# Reading an Antibody Interface on a Lipoate–Protein Ligase

The surface at issue is an edge of a lipoate–protein ligase from a Thermoprotei archaeon: the first β-strand, the end of the last helix and the short tail behind it. The binder is an antibody Fv with a heavy chain (HC) and a light chain (LC), each numbered sequentially from its own first residue. Structures and outcomes alike are computed, by comparing modelled interfaces, and nothing here is measured.

Target: MVERMEIVKRIPGGKTLKVEVELEKGIIKKVVFSGDFFAYPPEVFEELEESLRYTRIEEIEEKIRKYHGKIALLGLSLEDIISTLKELLELS

Starting design: VH: QVQLQQSGAEVKKPGESLKISCEASGYDFLLLWIGWVRQMPGKGLEWMGIIKTVNLDTRYSPPFQGQVTITADRSITTAYLEWSSLKASDTAMYYCARQALGVILKNDVPWGQGTLVTVSS VL: DIQMTQSPDSLAVSLGERATINCESSQTLYSEDHIRDLLAWYQQKPGQPPKLLISWASHRASGVPDRFSGSGSGTSFTLTISSLQAEDVAVYYCQQSRSGPFTFGQGTRLEIK

Along the target strand, acidic Glu3 and Glu6 sit among basic Arg4, Lys9 and Arg10, with oily Met5, Ile7 and Val8 between them. Leu88, Leu89 and Glu90 lie nearby. In the starting model, CDR-H3 runs along the strand, CDR-H1 and CDR-H2 reach Glu90, and CDR-L1 covers the strand's far end. Each variant below is built on the best design so far.

## 1. HC R98N

Q: Classify the effect of R98N in CDR-H3 on interface affinity: enhancing, neutral, or detrimental?

A: Detrimental, by a large predicted margin, so the starting design stands. HC Arg98 forms a salt bridge with target Glu3. The variant's interface is not modelled confidently, so its new contacts are unknown. Asn carries no charge, and losing the pairing with Glu3 probably matters.

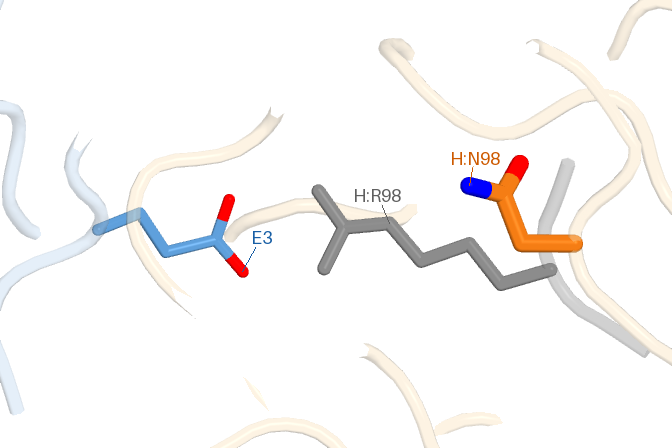
HC R98N beside target Glu3, with the variant laid onto the earlier design's pose; the old side chain is gray, the new one orange and the target blue. Throughout, dashed lines are the polar contacts of just the one model drawn; the text goes by what most predictions agree on, which may be fewer bonds.

## 2. HC Y27Q

Q: Does the Y27Q variant, changed in CDR-H1, weaken or strengthen the association of the binder with the target?

A: It is predicted to weaken it, and the starting design is kept. HC Tyr27 has no steady contact with the target, and Gln27 has no reliable modelled position. Direct contacts therefore don't explain the loss.

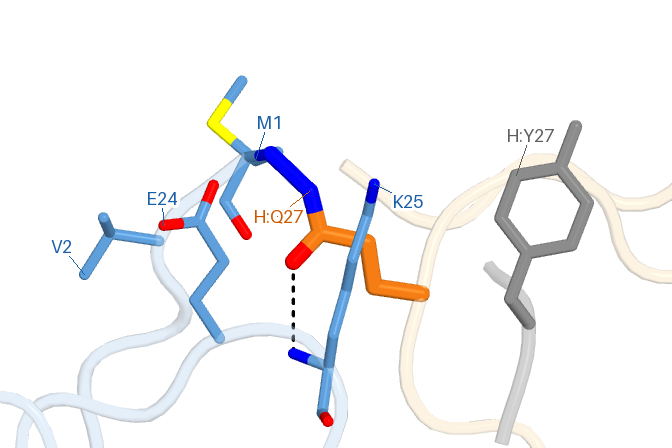
HC Y27Q, shown with target Met1, Val2, Glu24 and Lys25.

## 3. HC N107L / LC H59R

Q: Does the variant joining HC N107L (CDR-H3) with LC H59R (CDR-L2) outperform the best design so far at binding?

A: No, it is predicted to underperform by a wide margin, and neither replacement is carried forward. The HC Asn107 side chain hydrogen-bonds to the backbone of target Val2 and Arg4 and packs on Glu3; LC His59 has no steady contact. The new pose is uncertain. Leu cannot make side-chain hydrogen bonds, a likely part of the problem, but the two replacements are not separated.

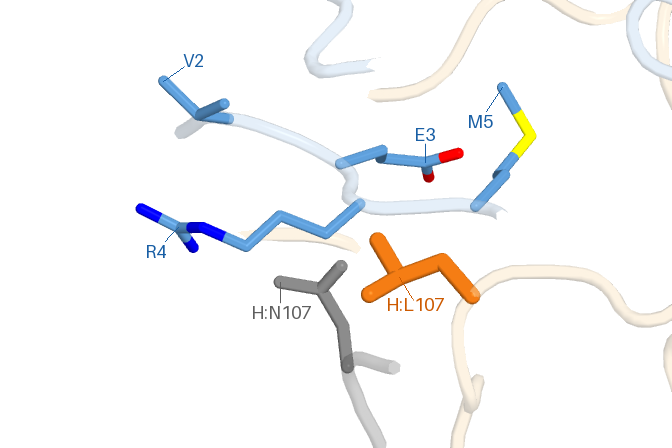
HC N107L near target Val2, Glu3, Arg4 and Met5, with the variant laid onto the earlier design's pose.

## 4. HC F29H / W33R / I104V

Q: Does F29H/W33R/I104V, two replacements in CDR-H1 and one in CDR-H3, do anything to binding at all?

A: Not really; it is predicted to be about neutral, and the starting design remains the reference. Residue 29 lacks steady target contact before and after. HC Trp33 hydrogen-bonds to and packs on target Glu90; Arg33 still packs there, with its backbone now making the hydrogen bond. Val104 keeps Ile104's backbone pairing with Glu6, as a side-chain swap between two small oily residues might allow. LC His34 also gains packing on Lys9.

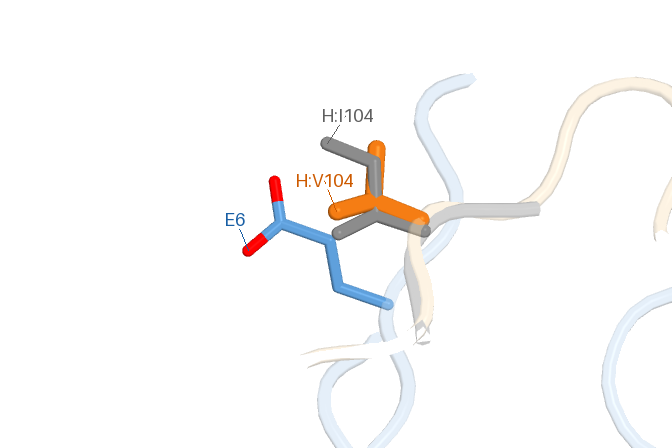
HC I104V beside target Glu6.

## 5. HC D28S / LC D33K

Q: Would you expect HC D28S (CDR-H1) with LC D33K (CDR-L1) to destabilise the binder–target complex?

A: Yes, the complex is predicted to be strongly destabilised, and both replacements are dropped. HC Asp28 has no steady contact, while LC Asp33 pairs backbone to backbone with target Arg10. The variant's contacts cannot be read with confidence. Lys33 places positive charge near basic Lys9 and Arg10, which may hurt, though the pair leaves the blame unassigned.

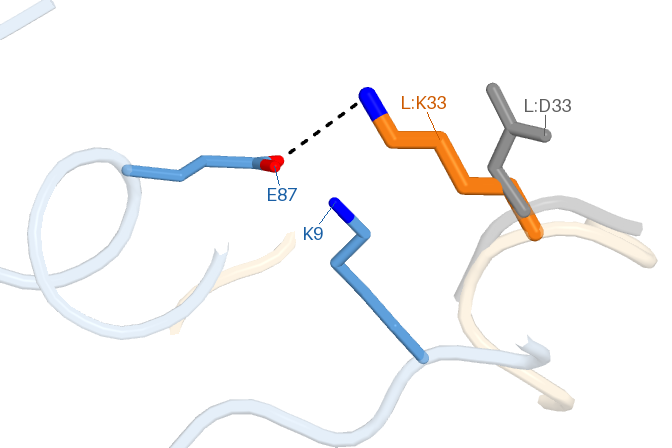
LC D33K, shown with target Lys9 and Glu87.

## 6. HC F29L / L105I

Q: Classify the effect of F29L/L105I, in CDR-H1 and CDR-H3, on interface affinity: enhancing, neutral, or detrimental?

A: Neutral, as predicted, so the best design so far does not change. Residue 29 again has no steady contact. HC Leu105 packs on target Met5; Ile105 makes only light contact with Glu3, Arg4 and Met5. The two side chains are alike in size and oiliness, which may be why little changes.

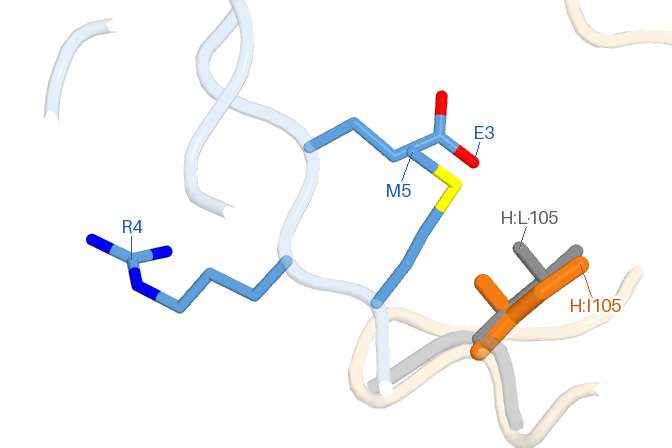
HC L105I near target Glu3, Arg4 and Met5.

## 7. LC D33T

Q: Does the D33T variant, changed in CDR-L1, weaken or strengthen the association of the binder with the target?

A: It is predicted to weaken it, and Asp33 is retained. This residue's backbone pairs with that of target Arg10, but the Thr33 variant has no dependable pose. Thr, like Lys, removes a negative charge close to the basic end of the strand, a plausible reason for the loss.

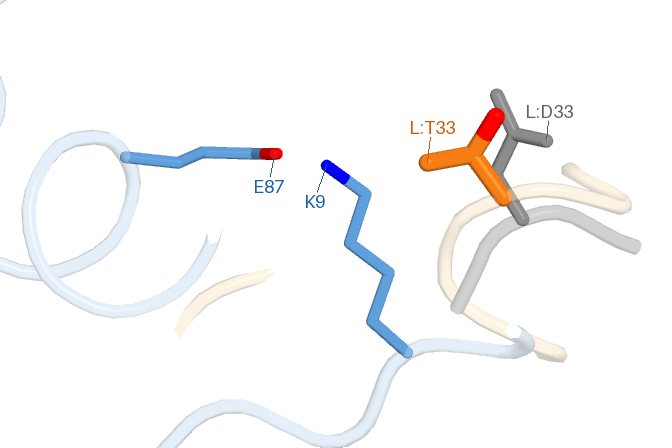
LC D33T, shown with target Lys9 and Glu87.

## 8. HC Y27W

Q: Does the Y27W variant, in CDR-H1, outperform the best design so far at binding?

A: No, the two are predicted to perform alike, and Tyr27 stays. Tyr27 has no steady target contact, and Trp27 only grazes Glu3. Trp preserves the aromatic character that Gln lacks, which may explain why this replacement is tolerated.

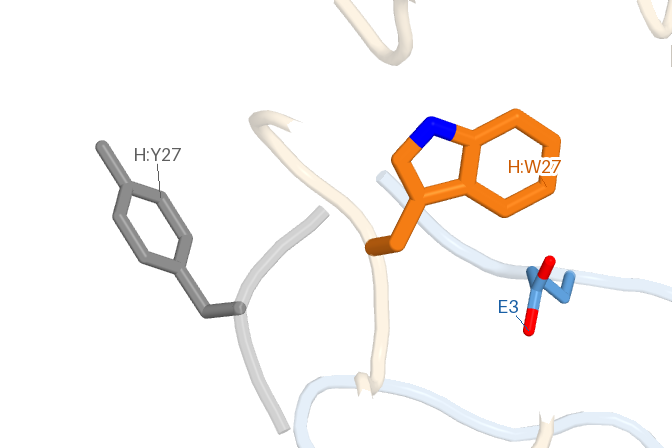
HC Y27W beside target Glu3, with the old binder laid onto the new pose.

## 9. HC I104N / LC I35T

Q: Does HC I104N (CDR-H3) with LC I35T (CDR-L1) do anything to binding at all?

A: Yes, it is predicted to weaken it greatly, so both Ile residues remain. HC Ile104 pairs through its backbone with target Glu6, and LC Ile35 packs on Arg10 and Thr16. No trustworthy pose shows what replaces these contacts. Both replacements swap an oily side chain for a polar one, a likely cost, but their shares are unknown.

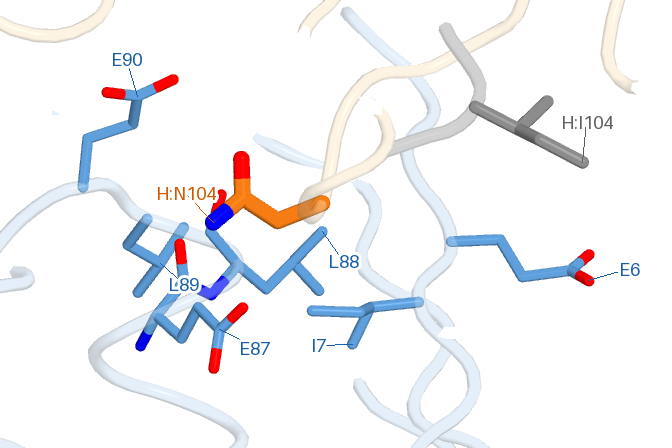
HC I104N near target Glu6, Ile7, Glu87, Leu88, Leu89 and Glu90, with the variant laid onto the earlier design's pose.

## 10. LC E32D / H34Y / I35V

Q: Would you expect E32D/H34Y/I35V, all in CDR-L1, to destabilise the binder–target complex?

A: No, the complex is predicted to be stabilised, and all three replacements are carried forward. LC Glu32 only grazes target Arg10; Asp32 forms a salt bridge, a backbone hydrogen bond and packing there. Tyr34 keeps His34's packing on Ile7 and hydrogen bond to Glu87, and adds packing on Lys9 and Glu87. Val35 packs on Val8 and Arg10, where Ile35 packs on Arg10 and Thr16. The added charge pairing and aromatic surface may help, but the gain belongs to the group.

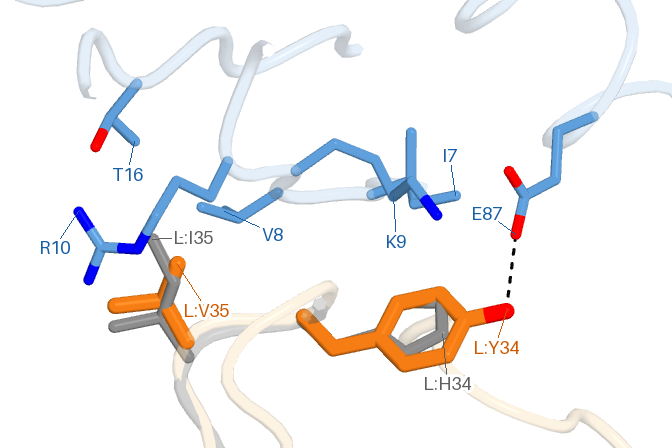
LC H34Y and I35V near target Ile7, Val8, Lys9, Arg10, Thr16 and Glu87.

## 11. HC L30G / I104L

Q: Classify the effect of L30G/I104L, in CDR-H1 and CDR-H3, on interface affinity: enhancing, neutral, or detrimental?

A: Enhancing, as predicted, and both replacements join the best design so far. Yet residue 30 has no steady contact before or after, and Leu104 repeats Ile104's backbone pairing with and packing on target Glu6. The contacts don't explain the gain.

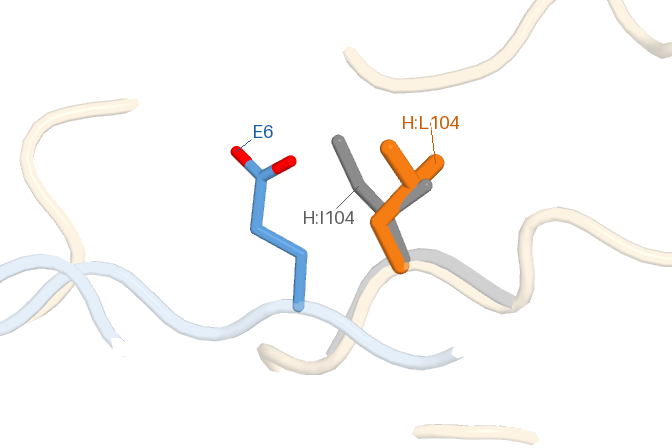
HC I104L beside target Glu6.

## 12. HC L104Y / LC D32I

Q: Does the variant joining HC L104Y (CDR-H3) with LC D32I (CDR-L1) weaken or strengthen the association of the binder with the target?

A: It is predicted to weaken it severely, so Leu104 and Asp32 stay. HC Tyr104 keeps the contacts with target Glu6, but HC Leu105 loses its packing on Met5. LC Ile32 merely grazes Arg10, where Asp32 has a salt bridge. Ile has no charge to offer Arg10, a probable factor, though the pair is not untangled.

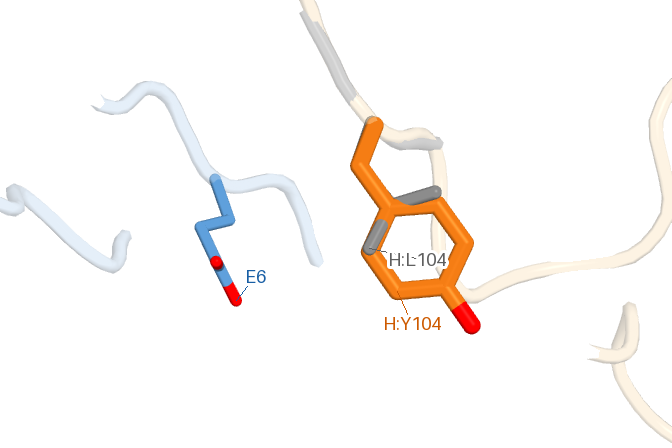
HC L104Y beside target Glu6.

## 13. LC Y34E

Q: Does the Y34E variant, in CDR-L1, outperform the best design so far at binding?

A: No, it is predicted to underperform by a wide margin, and Tyr34 is kept. Tyr34 packs on target Ile7 and Lys9 and hydrogen-bonds to Glu87. The model gives Glu34 no firm placement. Glu gives up the aromatic ring and brings negative charge near Glu87, so repulsion is a likely contributor.

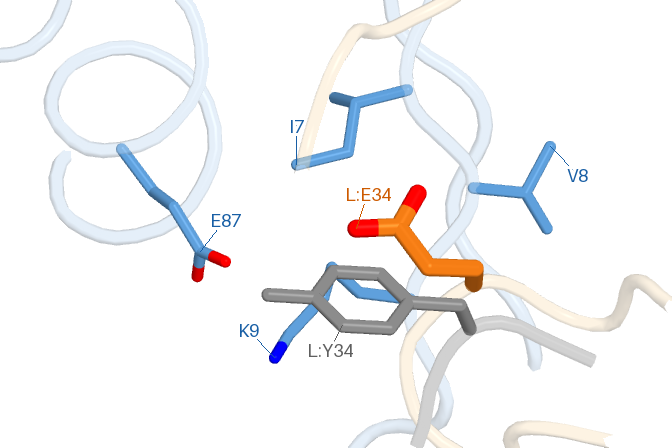
LC Y34E near target Ile7, Val8, Lys9 and Glu87, with the variant laid onto the earlier design's pose.

## 14. HC V54R

Q: Does V54R, in CDR-H2, do anything to binding at all?

A: Yes, it is predicted to strengthen it, and Arg54 is carried forward. HC Val54 has no steady contact. The Arg54 side chain hydrogen-bonds to the backbone of target Leu89 and Glu90 and packs on Glu90. A long, positive side chain suits this acidic spot, which likely accounts for the gain. Nearby, HC Leu31 gains packing on Met5 while HC Leu105 loses it.

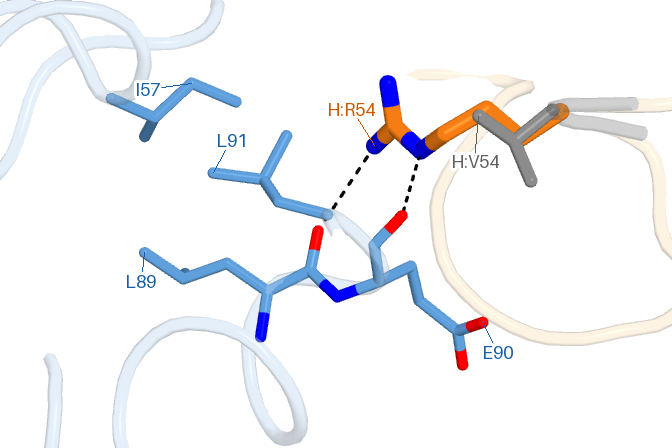
HC V54R near target Ile57, Leu89, Glu90 and Leu91.

## 15. HC G26N / D28G / L31V

Q: Would you expect G26N/D28G/L31V, all in CDR-H1, to destabilise the binder–target complex?

A: Yes, the complex is predicted to be strongly destabilised, and none of the three is adopted. HC Leu31 packs on target Met5, Leu23 and Leu89; Val31 only skims Leu89 and Glu90. Residue 26 grazes Met1 either way, and residue 28 shifts from grazing Glu3 to grazing Lys25 and Gly26. HC Trp33 gains a hydrogen bond to Glu90 and HC Leu105 packs on Met5, without rescuing the prediction. Val's smaller oily surface may contribute, but the three are not separated.

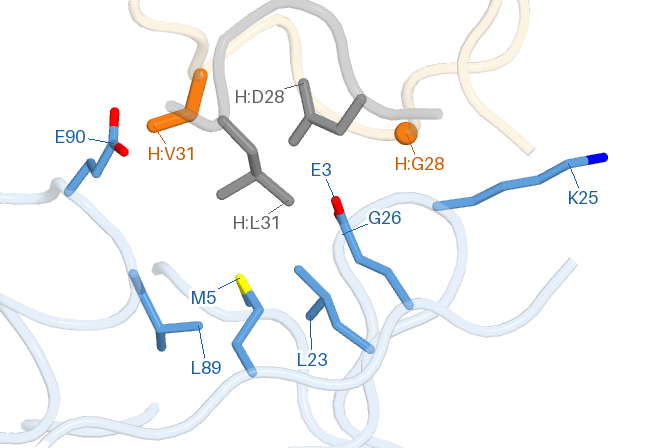
HC L31V and D28G near target Glu3, Met5, Leu23, Lys25, Gly26, Leu89 and Glu90.

## The final design

The best design overall is the one reached with V54R. It carries HC L30G/V54R/I104L and LC E32D/H34Y/I35V, and is predicted to bind far better than the start.

Final design: VH: QVQLQQSGAEVKKPGESLKISCEASGYDFGLLWIGWVRQMPGKGLEWMGIIKTRNLDTRYSPPFQGQVTITADRSITTAYLEWSSLKASDTAMYYCARQALGVLLKNDVPWGQGTLVTVSS VL: DIQMTQSPDSLAVSLGERATINCESSQTLYSDDYVRDLLAWYQQKPGQPPKLLISWASHRASGVPDRFSGSGSGTSFTLTISSLQAEDVAVYYCQQSRSGPFTFGQGTRLEIK

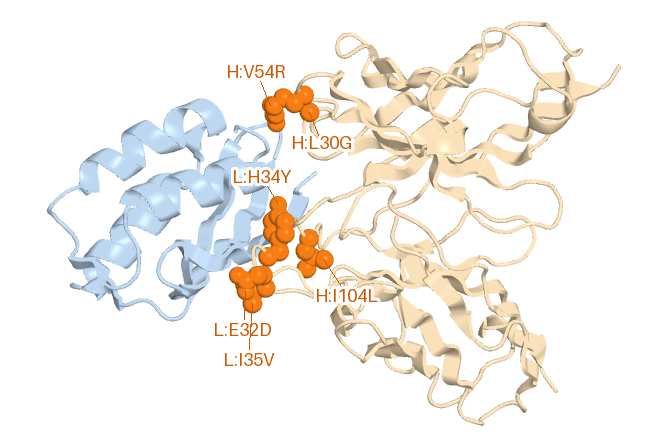
The whole final complex, with the target pale blue, the binder pale orange and the side chains that differ from the start as orange spheres.

## What this target wants from a binder

The predictions favor matching charge along the strand. At HC 98, a positive side chain meets Glu3, and neutral Asn is costly. At HC 54, Arg reaches the Leu89–Glu90 backbone. HC Lys52 and Lys106 also form salt bridges, with Glu90 and with Glu6 and Glu20, though no variant tests them. At LC 32, Asp suits Arg10; at LC 33, keep Asp, since Thr alone weakens the prediction.

LC 34 favors an aromatic Tyr over acidic Glu near Glu87. HC 107 appears to need a side chain that hydrogen-bonds, such as Asn, and HC 27 an aromatic one. HC 104 accepts Ile, Val or Leu, while Asn and Tyr appear only in losing pairs. Leu at HC 31 and an oily residue at LC 35 look sensible, but the evidence against Val31 and Thr35 comes from combined replacements. Avoid uncharged residues where a salt bridge exists, and extra positive charge beside Lys9 and Arg10.